On the RNA-binding protein KhpA, from an unclassified member of the Armatimonadota, the binder covers a patch made of helical segments, a glycine-rich loop between them and a neighboring strand. The surface mixes oily isoleucine and valine side chains with charged lysine, arginine and aspartate. No binding was measured: every structure and outcome here comes from a structure prediction model.

The target sequence, which may be one domain of the protein, is: MSLNPLVETLFRLAAQDEDAVSVSDKNDRGTMVYTVNVAPGDVGRVIGKDGRVVQCIRNVVSAVGAKGGSRTVVKVAARD

The starting design, an antibody Fv, is: VH: QVQLQQSGPELVRPGASVKMSCKASGYTFTYYFIHWVKQRPGQALEWIGMIYPEVGYTTLNQKFRGKATLNVDKSSNTAYMQLSSLTSEDSAVYYCARLQSYPSYWGQGTTLTVSS VL: DIQMTQSPASLSASVGETVTITCRASENIGDDLTWYQQKQGKSPQLLVYNADNLAEGVPSRFSGSGSGTQFSLKINSLQPEDFGGYFCQHSGLDSSTFGGGTKLEVK

Computed backbone of the complex, before any changes:
């Protein structure tokens, strides 16, 4: 099962403009890759100080993915 | 092991531009900010700015807006800083660093000399 | 932007003495304060993170303390290798600031 709803929820919670959050996913040779777009004004917010926010999100998604037997990658896409 | 390897010393004329590099190894390059720091001989460290390589998210010390430009090449795990309109005030050692508190990693520094 | 005021700018001491260096932040930064040592001609080396956590491999004669706006680095029983530069740092969400530094010199 895709973790898209989990990834979307975590980034919506971190972002100020929740409606601008979008997540796409794909299977790349056995690794589930989630690509996240956020409003430009939220990029710094979802990264967080010293990258702490995005790293915490990655850790949660990785733990859930590993429980389900898959490797995961979470990417924040560059927009604008 | 985590390593930040900086490009060699530069000797340039006033008014020119210079681009120096910082090649990262031993960790996931896109997951951590790369900071740039200036230090003139015998003086304090001065923060220039930082870049988050995954998306190119960049912040600069206001003093260096228009002076410094930060970029990365994700495919080569390399961060770059360009300094423009060089003057003698730009003569310094420039460090790149990964300044997560635990641990921190610093490059060896790039010496820039701006001389007529 | 947050200002970091480090003092003293220079300090003379003898081997065996205990010294204290301070940093003051212009606003409350919690425990988000880092201390570095820098030997002449070398890159900085981490000493203390989060105000009072000693980095791995740092001798126990070093200690950090403080929170909010006032922070200290204490070096008990100075050794010859402790002379050099010291500075503090704070990083915010979109900026970073270094203290002005302290030169610790042998008397």
């Amino acid at each position: 099962m895709s973790l898209n709803p989990l990834v979307e929820t975590l980034f919506r919670l971190a972002a100020q403009d929740e409606d601008a959050v979008s997540v796409s996913d794909k299977n790349d040779r056995g690794t589930m890759v989630y690509t996240v777009n956020v409003a430009p004004g939220d990029v710094g917010r979802v990264i967080g100080k010293d990258g702490r926010v995005v790293q915490c999100i990655r850790n949660v998604v990785s733990a859930v993915g590993a429980k389900g037997g898959s490797r995961t990658v979470v990417k924040v896409a560059a927009r604008d | 092991q985590v390593q930040l390897q900086q490009s060699g010393p530069e000797l340039v004329r006033p008014g020119a531009s210079v681009k120096m590099s910082c090649k990262a190894s031993g960790y996931t390059f896109t997951y951590y900010f790369i900071h740039w720091v200036k230090q003139r001989p015998g003086q304090a460290l001065e923060w220039i700015g930082m870049i988050y390589p995954e998306v190119g998210y960049t912040t600069l010390n206001q003093k260096f807006r228009g002076k410094a430009t930060l970029n990365v090449d994700k495919s080569s795990n390399t961060a770059y800083m360009q300094l423009s309109s060089l003057t003698s005030e730009d003569s310094a050692v420039y460090y790149c660093a990964r300044l997560q508190s635990y641990p921190s990693y610093w490059g060896q520094g790039t010496t820039l000399t701006v001389s007529s | 932007d947050i200002q970091m005021t480090q003092s003293p700018a220079s300090l003379s001491a003898s081997v065996g003495e205990t010294v204290t260096i301070t940093c003051r932040a212009s606003e409350n930064i919690g425990d988000d304060l880092t201390w570095y040592q820098q030997k002449q001609g070398k890159s900085p080396q981490l000493l203390v993170y989060n105000a009072d956590n000693l980095a791995e491999g740092v001798p126990s004669r070093f200690s950090g303390s403080g929170s909010g706006t006032q922070f200290s680095l204490k070096i008990n029983s100075l050794q010859p290798e402790d002379f050099g530069g010291y500075f503090c740092q704070h990083s915010g969400l979109d900026s970073s600031t270094f203290g002005g530094g302290t030169k610790l010199e042998v008397k």

H: marks the binder's heavy chain and L: its light chain, while residues without a prefix belong to the target. Numbering runs sequentially along each chain. Each trial modifies the current lead, initially the starting design, and is compared with it.

Q: What happens with H:Tyr31Leu/H:Tyr57Thr/L:Leu93Ile, in CDR-H1, CDR-H2 and CDR-L3?

A: The variant ranks far lower and is dropped. In the lead, H:Tyr31 rests against Arg58, H:Tyr57 covers Val43, Gly44 and Ile47, and L:Leu93 lies along Gly48 and Lys49. The model cannot place the variant reliably, so its new contacts are unknown. Losing broad aromatic rings may be costly, but this trial cannot separate the replacements.

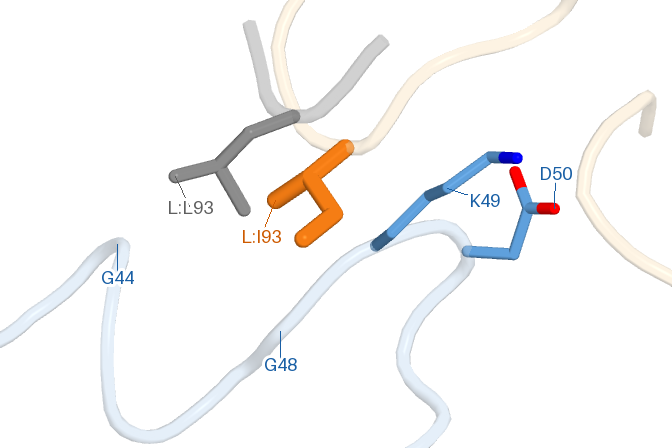
L:Leu93Ile, overlaid on the lead's pose near Gly48 and Lys49, with the old side chain gray, the new one orange and target residues blue. Each close-up shows one of several predicted models, with close polar atoms joined by dashes; a bond that most other predictions lack is treated as absent in the text.

Q: How does H:Ser101Thr, in CDR-H3, fare?

A: It ranks about level, and the lead stays. The serine has no consistent contact with the target, while threonine, which adds a methyl group and keeps the hydroxyl, just grazes Asp50. The backbone of H:Tyr31 also gains a hydrogen bond to Gln55, without a clear overall benefit.

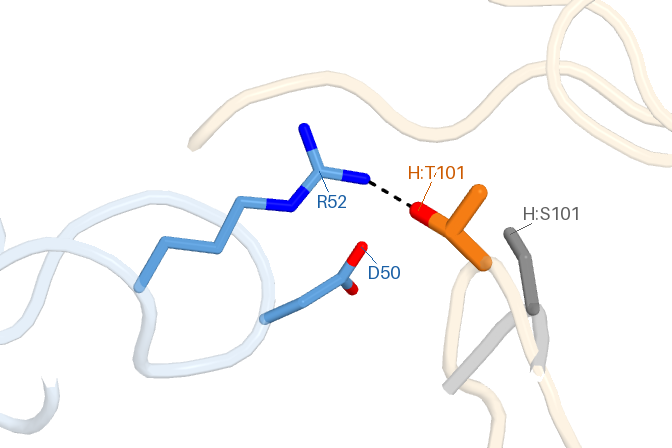
H:Ser101Thr beside Asp50 and Arg52.

Q: What about H:Tyr31Val/H:Tyr52Leu/H:Glu54Tyr/L:Leu93Tyr?

A: This combination ranks much lower and is discarded. In the lead's CDR-H2, H:Tyr52 touches Ile47 and hydrogen-bonds to Arg58. H:Glu54 forms a salt bridge with Arg58, lies against Lys75 and Val76, and hydrogen-bonds to the Val76 backbone. Leucine lacks the hydroxyl and tyrosine lacks the charge, so these interactions are plausible casualties. With other contact residues changed too, and no dependable pose, the cause stays open.

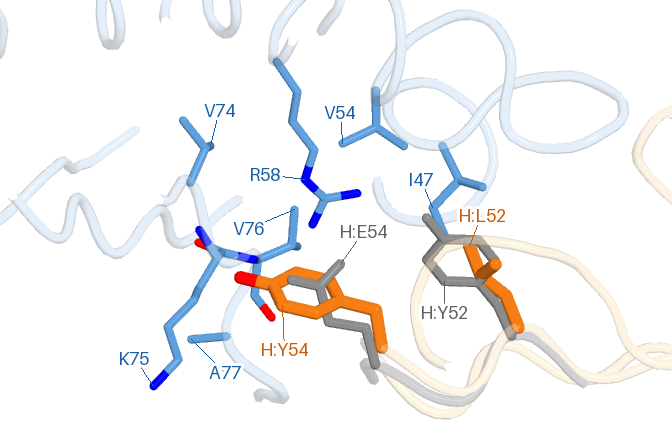
H:Glu54Tyr and H:Tyr52Leu, overlaid on the lead's pose near Ile47, Arg58, Lys75 and Val76.

Q: What does H:Phe33Ile do in CDR-H1?

A: It ranks lower, so phenylalanine stays. The ring sits against Ile47 and Asp50, whereas the isoleucine variant has no well-defined position on the target. Both side chains are hydrophobic, which suggests that the reach or flat shape of the ring matters here.

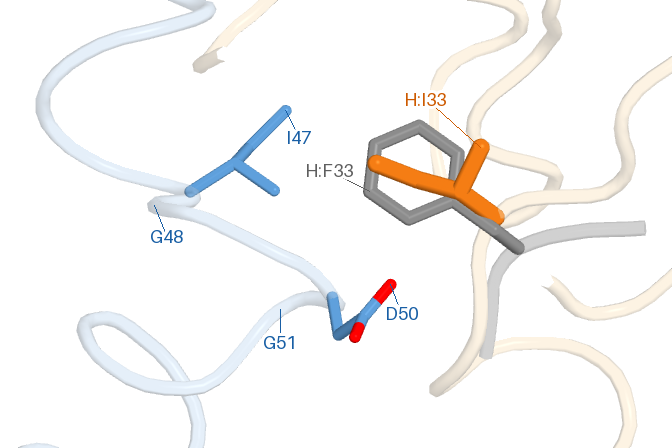
H:Phe33Ile near Ile47, Gly48, Asp50 and Gly51.

Q: Where does H:Tyr52His/H:Gln100Arg/L:Leu93Asp land?

A: It ranks far below the lead and is set aside. H:Gln100, in CDR-H3, originally touches Asp50 and hydrogen-bonds to its backbone. Arginine might look like a natural partner for aspartate, and L:Asp93 for Lys49, but the model finds no convincing arrangement. Burying new charges could be costly, as could shortening the side chain at H:52.

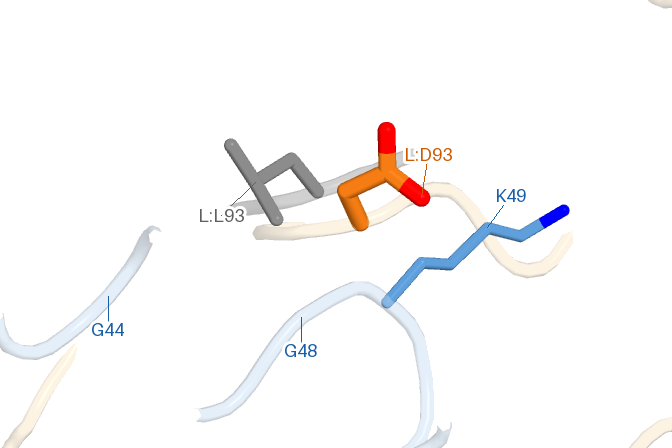
L:Leu93Asp, overlaid on the lead's pose near Gly44, Gly48 and Lys49.

Q: What comes of H:Pro103Ser, in CDR-H3?

A: The design ranks far higher and becomes the current lead. Neither proline nor serine contacts the target consistently, and H:Gln100 even loses its packing against Asp50, so the contacts do not explain the gain. Proline restricts the backbone, and removing it may let the loop adopt a more suitable shape.

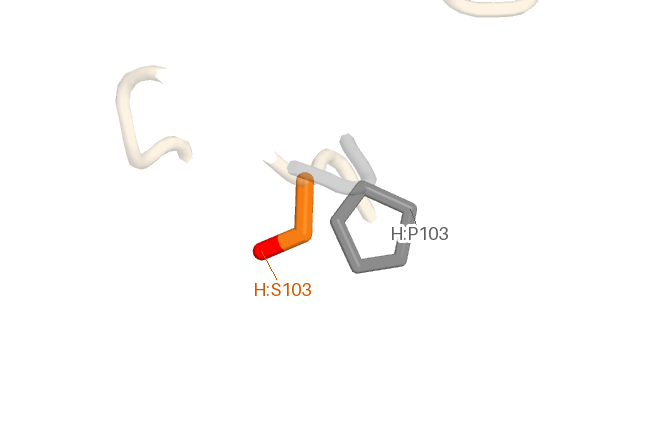
H:Pro103Ser, with no target residue close enough to be drawn.

Q: How does H:Tyr31Glu/H:Phe33His/H:Glu54Val/L:Gly92Trp compare?

A: It ranks much lower, leaving the lead unchanged. Valine cannot reproduce the salt bridge from H:Glu54 to Arg58, and histidine puts a more polar ring beside Ile47. In CDR-L3, bulky tryptophan replaces a glycine that only brushes Lys49. The predicted complex is too uncertain to show which matters, or whether H:Glu31 reaches Arg58.

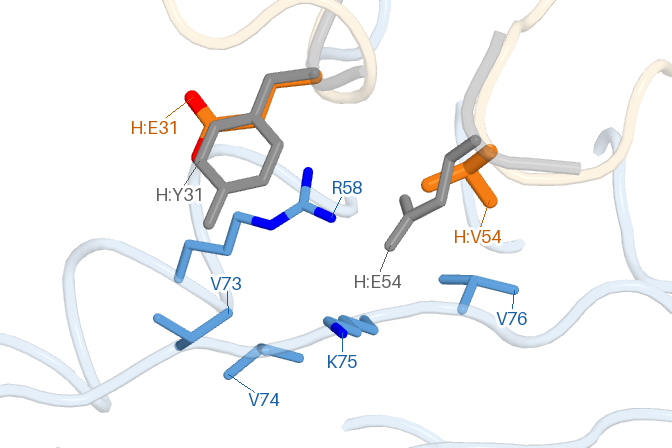
H:Glu54Val and H:Tyr31Glu, overlaid on the lead's pose near Arg58 and the strand from Val73 to Val76.

Q: What is the effect of L:Asp32Ile, in CDR-L1?

A: The variant ranks far lower and is not kept. The aspartate forms a salt bridge with Lys49, which isoleucine cannot do, and without it the model no longer settles on a pose. Since nothing else changes, this is good evidence that the lysine favors an acidic partner here.

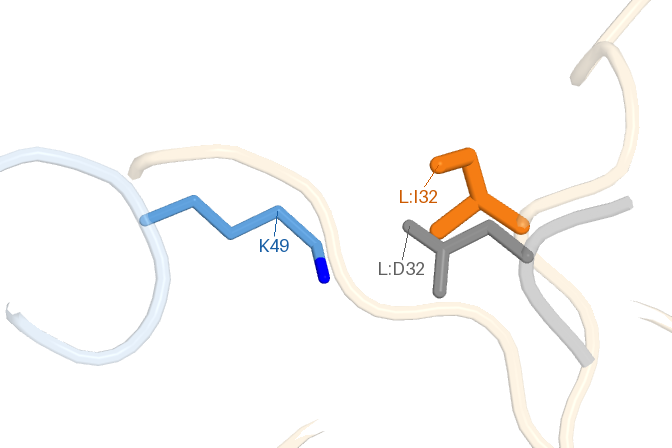
L:Asp32Ile beside Lys49.

Q: How does the design respond to H:Tyr31Arg?

A: It ranks much lower, and tyrosine remains. The ring lies against Arg58, so the replacement would bring positive charges together. Repulsion is a reasonable inference, though there is no trustworthy pose to confirm it.

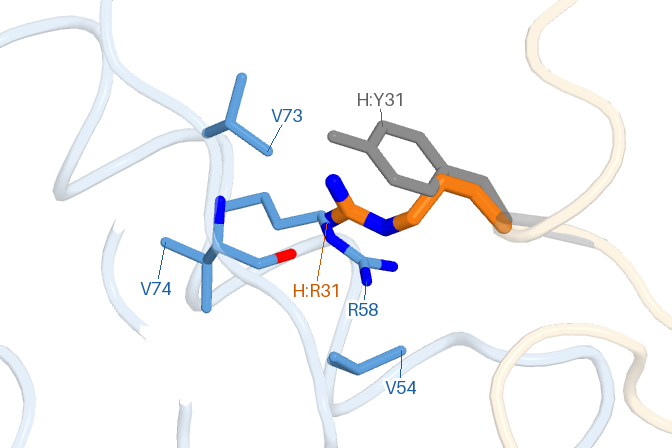
H:Tyr31Arg, overlaid on the lead's pose near Val54, Arg58, Val73 and Val74.

Q: And H:Val55Ser, in CDR-H2?

A: This ranks far lower and is dropped. Valine nestles against Val76, while serine makes only glancing contact with Val43, Ile47, Val76 and Ala77. Elsewhere, H:Gln100 regains its contact with Asp50 and L:Leu93 loses its contact with Lys49. A small polar side chain seems a poor filler for this hydrophobic corner.

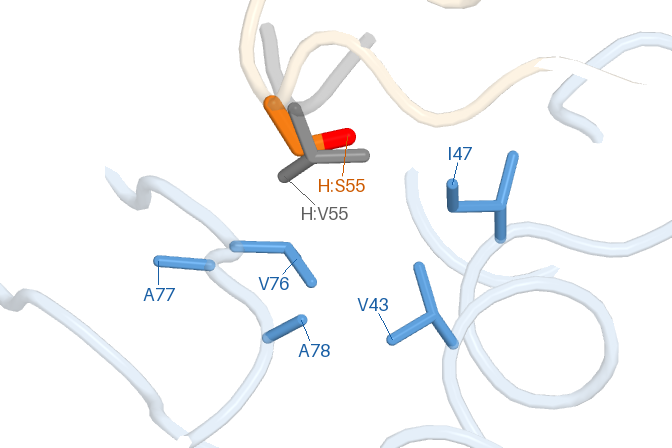
H:Val55Ser among Val43, Ile47, Val76, Ala77 and Ala78.

Q: What follows from H:Phe33Met/H:Ser101Gly/L:Ser91Gln?

A: The design ranks far below the lead, which stands. Methionine removes the ring beside Ile47, and glycine removes a side chain at a position that skims Asp50 and Arg52. L:Ser91, in CDR-L3, hydrogen-bonds to Lys49 through its backbone, an arrangement that a longer glutamine might disturb. The variant cannot be positioned with confidence, so these remain possibilities.

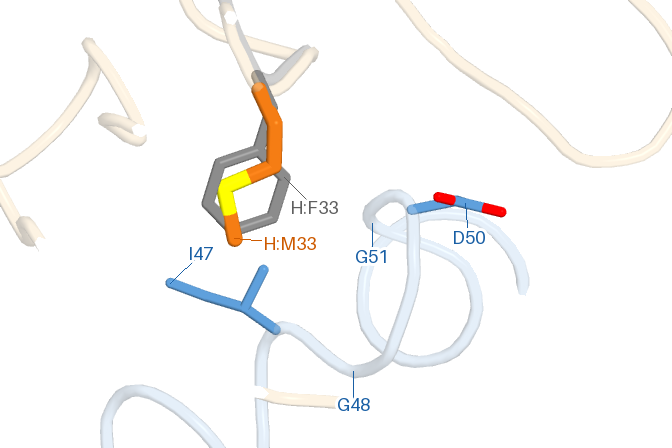
H:Phe33Met near Ile47, Gly48, Asp50 and Gly51.

Q: What does H:Tyr31Gln bring?

A: The ranking is about the same, so the lead is retained. Glutamine lies against Arg58 as tyrosine does, and its backbone hydrogen-bonds to Gln55. An aromatic ring therefore appears optional here. That neutral glutamine is tolerated also fits the idea that charge is the trouble with arginine.

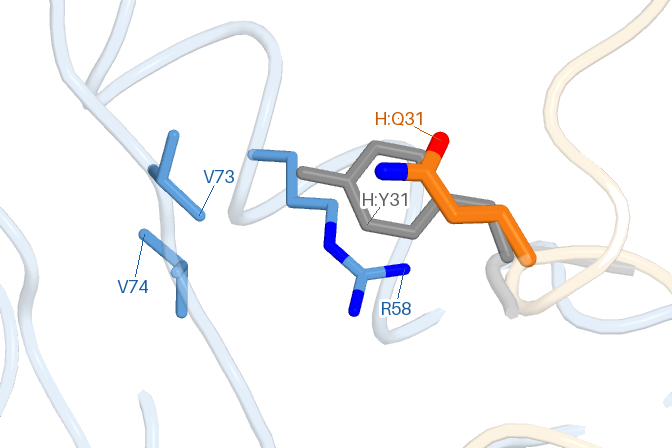
H:Tyr31Gln near Arg58, Val73 and Val74.

Q: How does H:Val55Phe/H:Leu99His/H:Ser101Ile turn out?

A: It ranks much lower and is discarded. Phenylalanine may be too large for the space valine occupies against Val76. In CDR-H3, H:Leu99 and H:Ser101 both touch Asp50 lightly, and isoleucine offers that acid no hydroxyl. No reliable pose emerges, and no single replacement can be blamed.

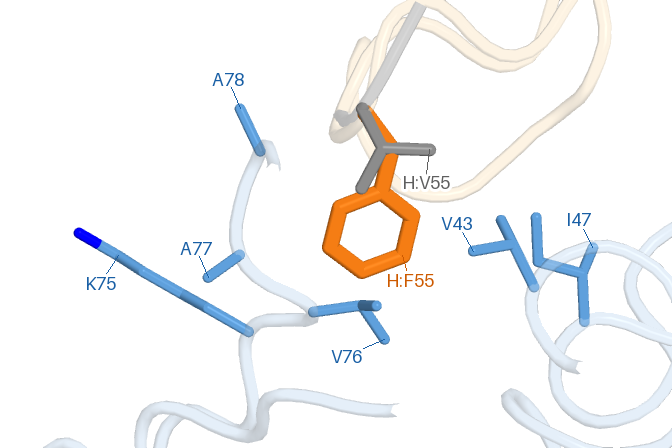
H:Val55Phe, overlaid on the lead's pose near Val43, Ile47, Val76 and Ala78.

Q: What happens with H:Ser101Thr/H:Tyr102Gly/L:Gly30Asp/L:Asn53Ser, in CDR-H3, CDR-L1 and CDR-L2?

A: The variant ranks higher, and all four replacements enter the current lead. Where serine only skimmed the target, H:Thr101 hydrogen-bonds to Asp50 through both backbone and side chain, and H:Gln100 again rests against that aspartate. The other replaced positions make no consistent contact before or after. Threonine alone made little difference in the starting design, so it may depend on its new surroundings, perhaps a loop loosened by H:Gly102 and H:Ser103. The credit belongs to the set.

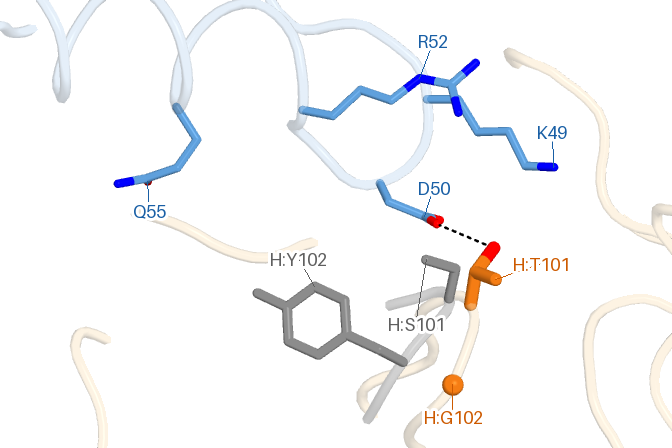
H:Ser101Thr and H:Tyr102Gly near Lys49, Asp50, Arg52 and Gln55.

Q: What about H:Tyr32His/H:Phe33Tyr/H:Gln100Glu, in CDR-H1 and CDR-H3?

A: This ranks higher and takes over as the lead. H:His32 brushes Gln55, where tyrosine had no consistent contact. H:Tyr33 keeps a ring against Ile47 but gives up the contact with Asp50. H:Glu100 lies against Asp50 as glutamine did, despite their like charges, and L:Leu93 trades Lys49 for Gly44. These small shifts do not clearly explain the gain, and none of the replacements is tested alone.

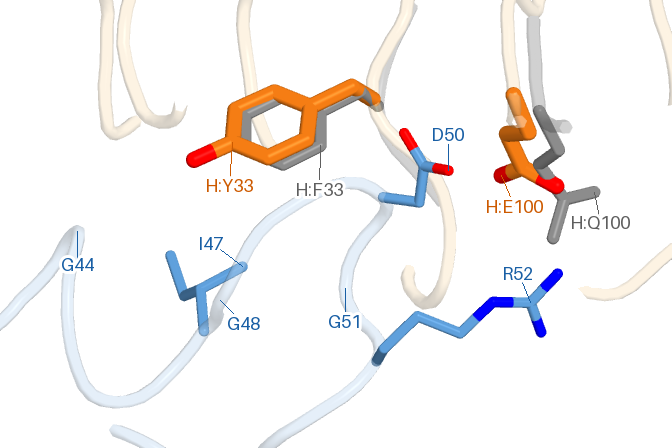
H:Phe33Tyr and H:Gln100Glu near Ile47, Asp50 and Arg52.

That lead is the best design overall. It ranks far higher than the start, and its interface is predicted with confidence. It carries H:Tyr32His/H:Phe33Tyr/H:Gln100Glu/H:Ser101Thr/H:Tyr102Gly/H:Pro103Ser and L:Gly30Asp/L:Asn53Ser.

Its sequence is: VH: QVQLQQSGPELVRPGASVKMSCKASGYTFTYHYIHWVKQRPGQALEWIGMIYPEVGYTTLNQKFRGKATLNVDKSSNTAYMQLSSLTSEDSAVYYCARLETGSSYWGQGTTLTVSS VL: DIQMTQSPASLSASVGETVTITCRASENIDDDLTWYQQKQGKSPQLLVYNADSLAEGVPSRFSGSGSGTQFSLKINSLQPEDFGGYFCQHSGLDSSTFGGGTKLEVK

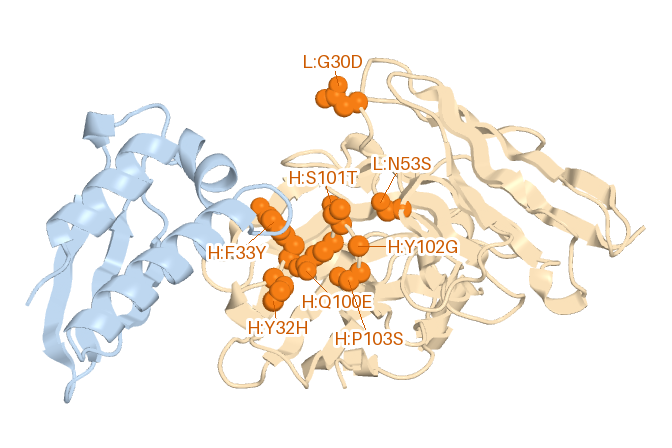
The final complex, with the target pale blue, the binder pale orange and side chains that differ from the start shown as orange spheres.

For this target, the predictions favor acidic partners for the basic residues: L:Asp32 for Lys49 and H:Glu54 for Arg58, although only the former is tested alone. Around Ile47 they favor aromatic rings, with phenylalanine or tyrosine at H:33 and, on the less direct evidence of combined trials, tyrosines at H:52 and H:57. Val76 suits a compact hydrophobic residue such as H:Val55, while H:31 accepts tyrosine or glutamine against Arg58.

Along the target's glycine-rich loop, the best model has H:Thr101 hydrogen-bonding to Asp50, the L:Ser91 backbone holding Lys49 and L:Leu93 lying against Gly44 and Gly48. Away from the contacts, serine is strongly preferred to proline at H:103. The predictions argue against arginine at H:31, isoleucine at H:33 or L:32, and serine at H:55, and every trial that replaces H:Tyr52, H:Glu54, H:Tyr57 or L:Leu93 along with other residues ranks far lower.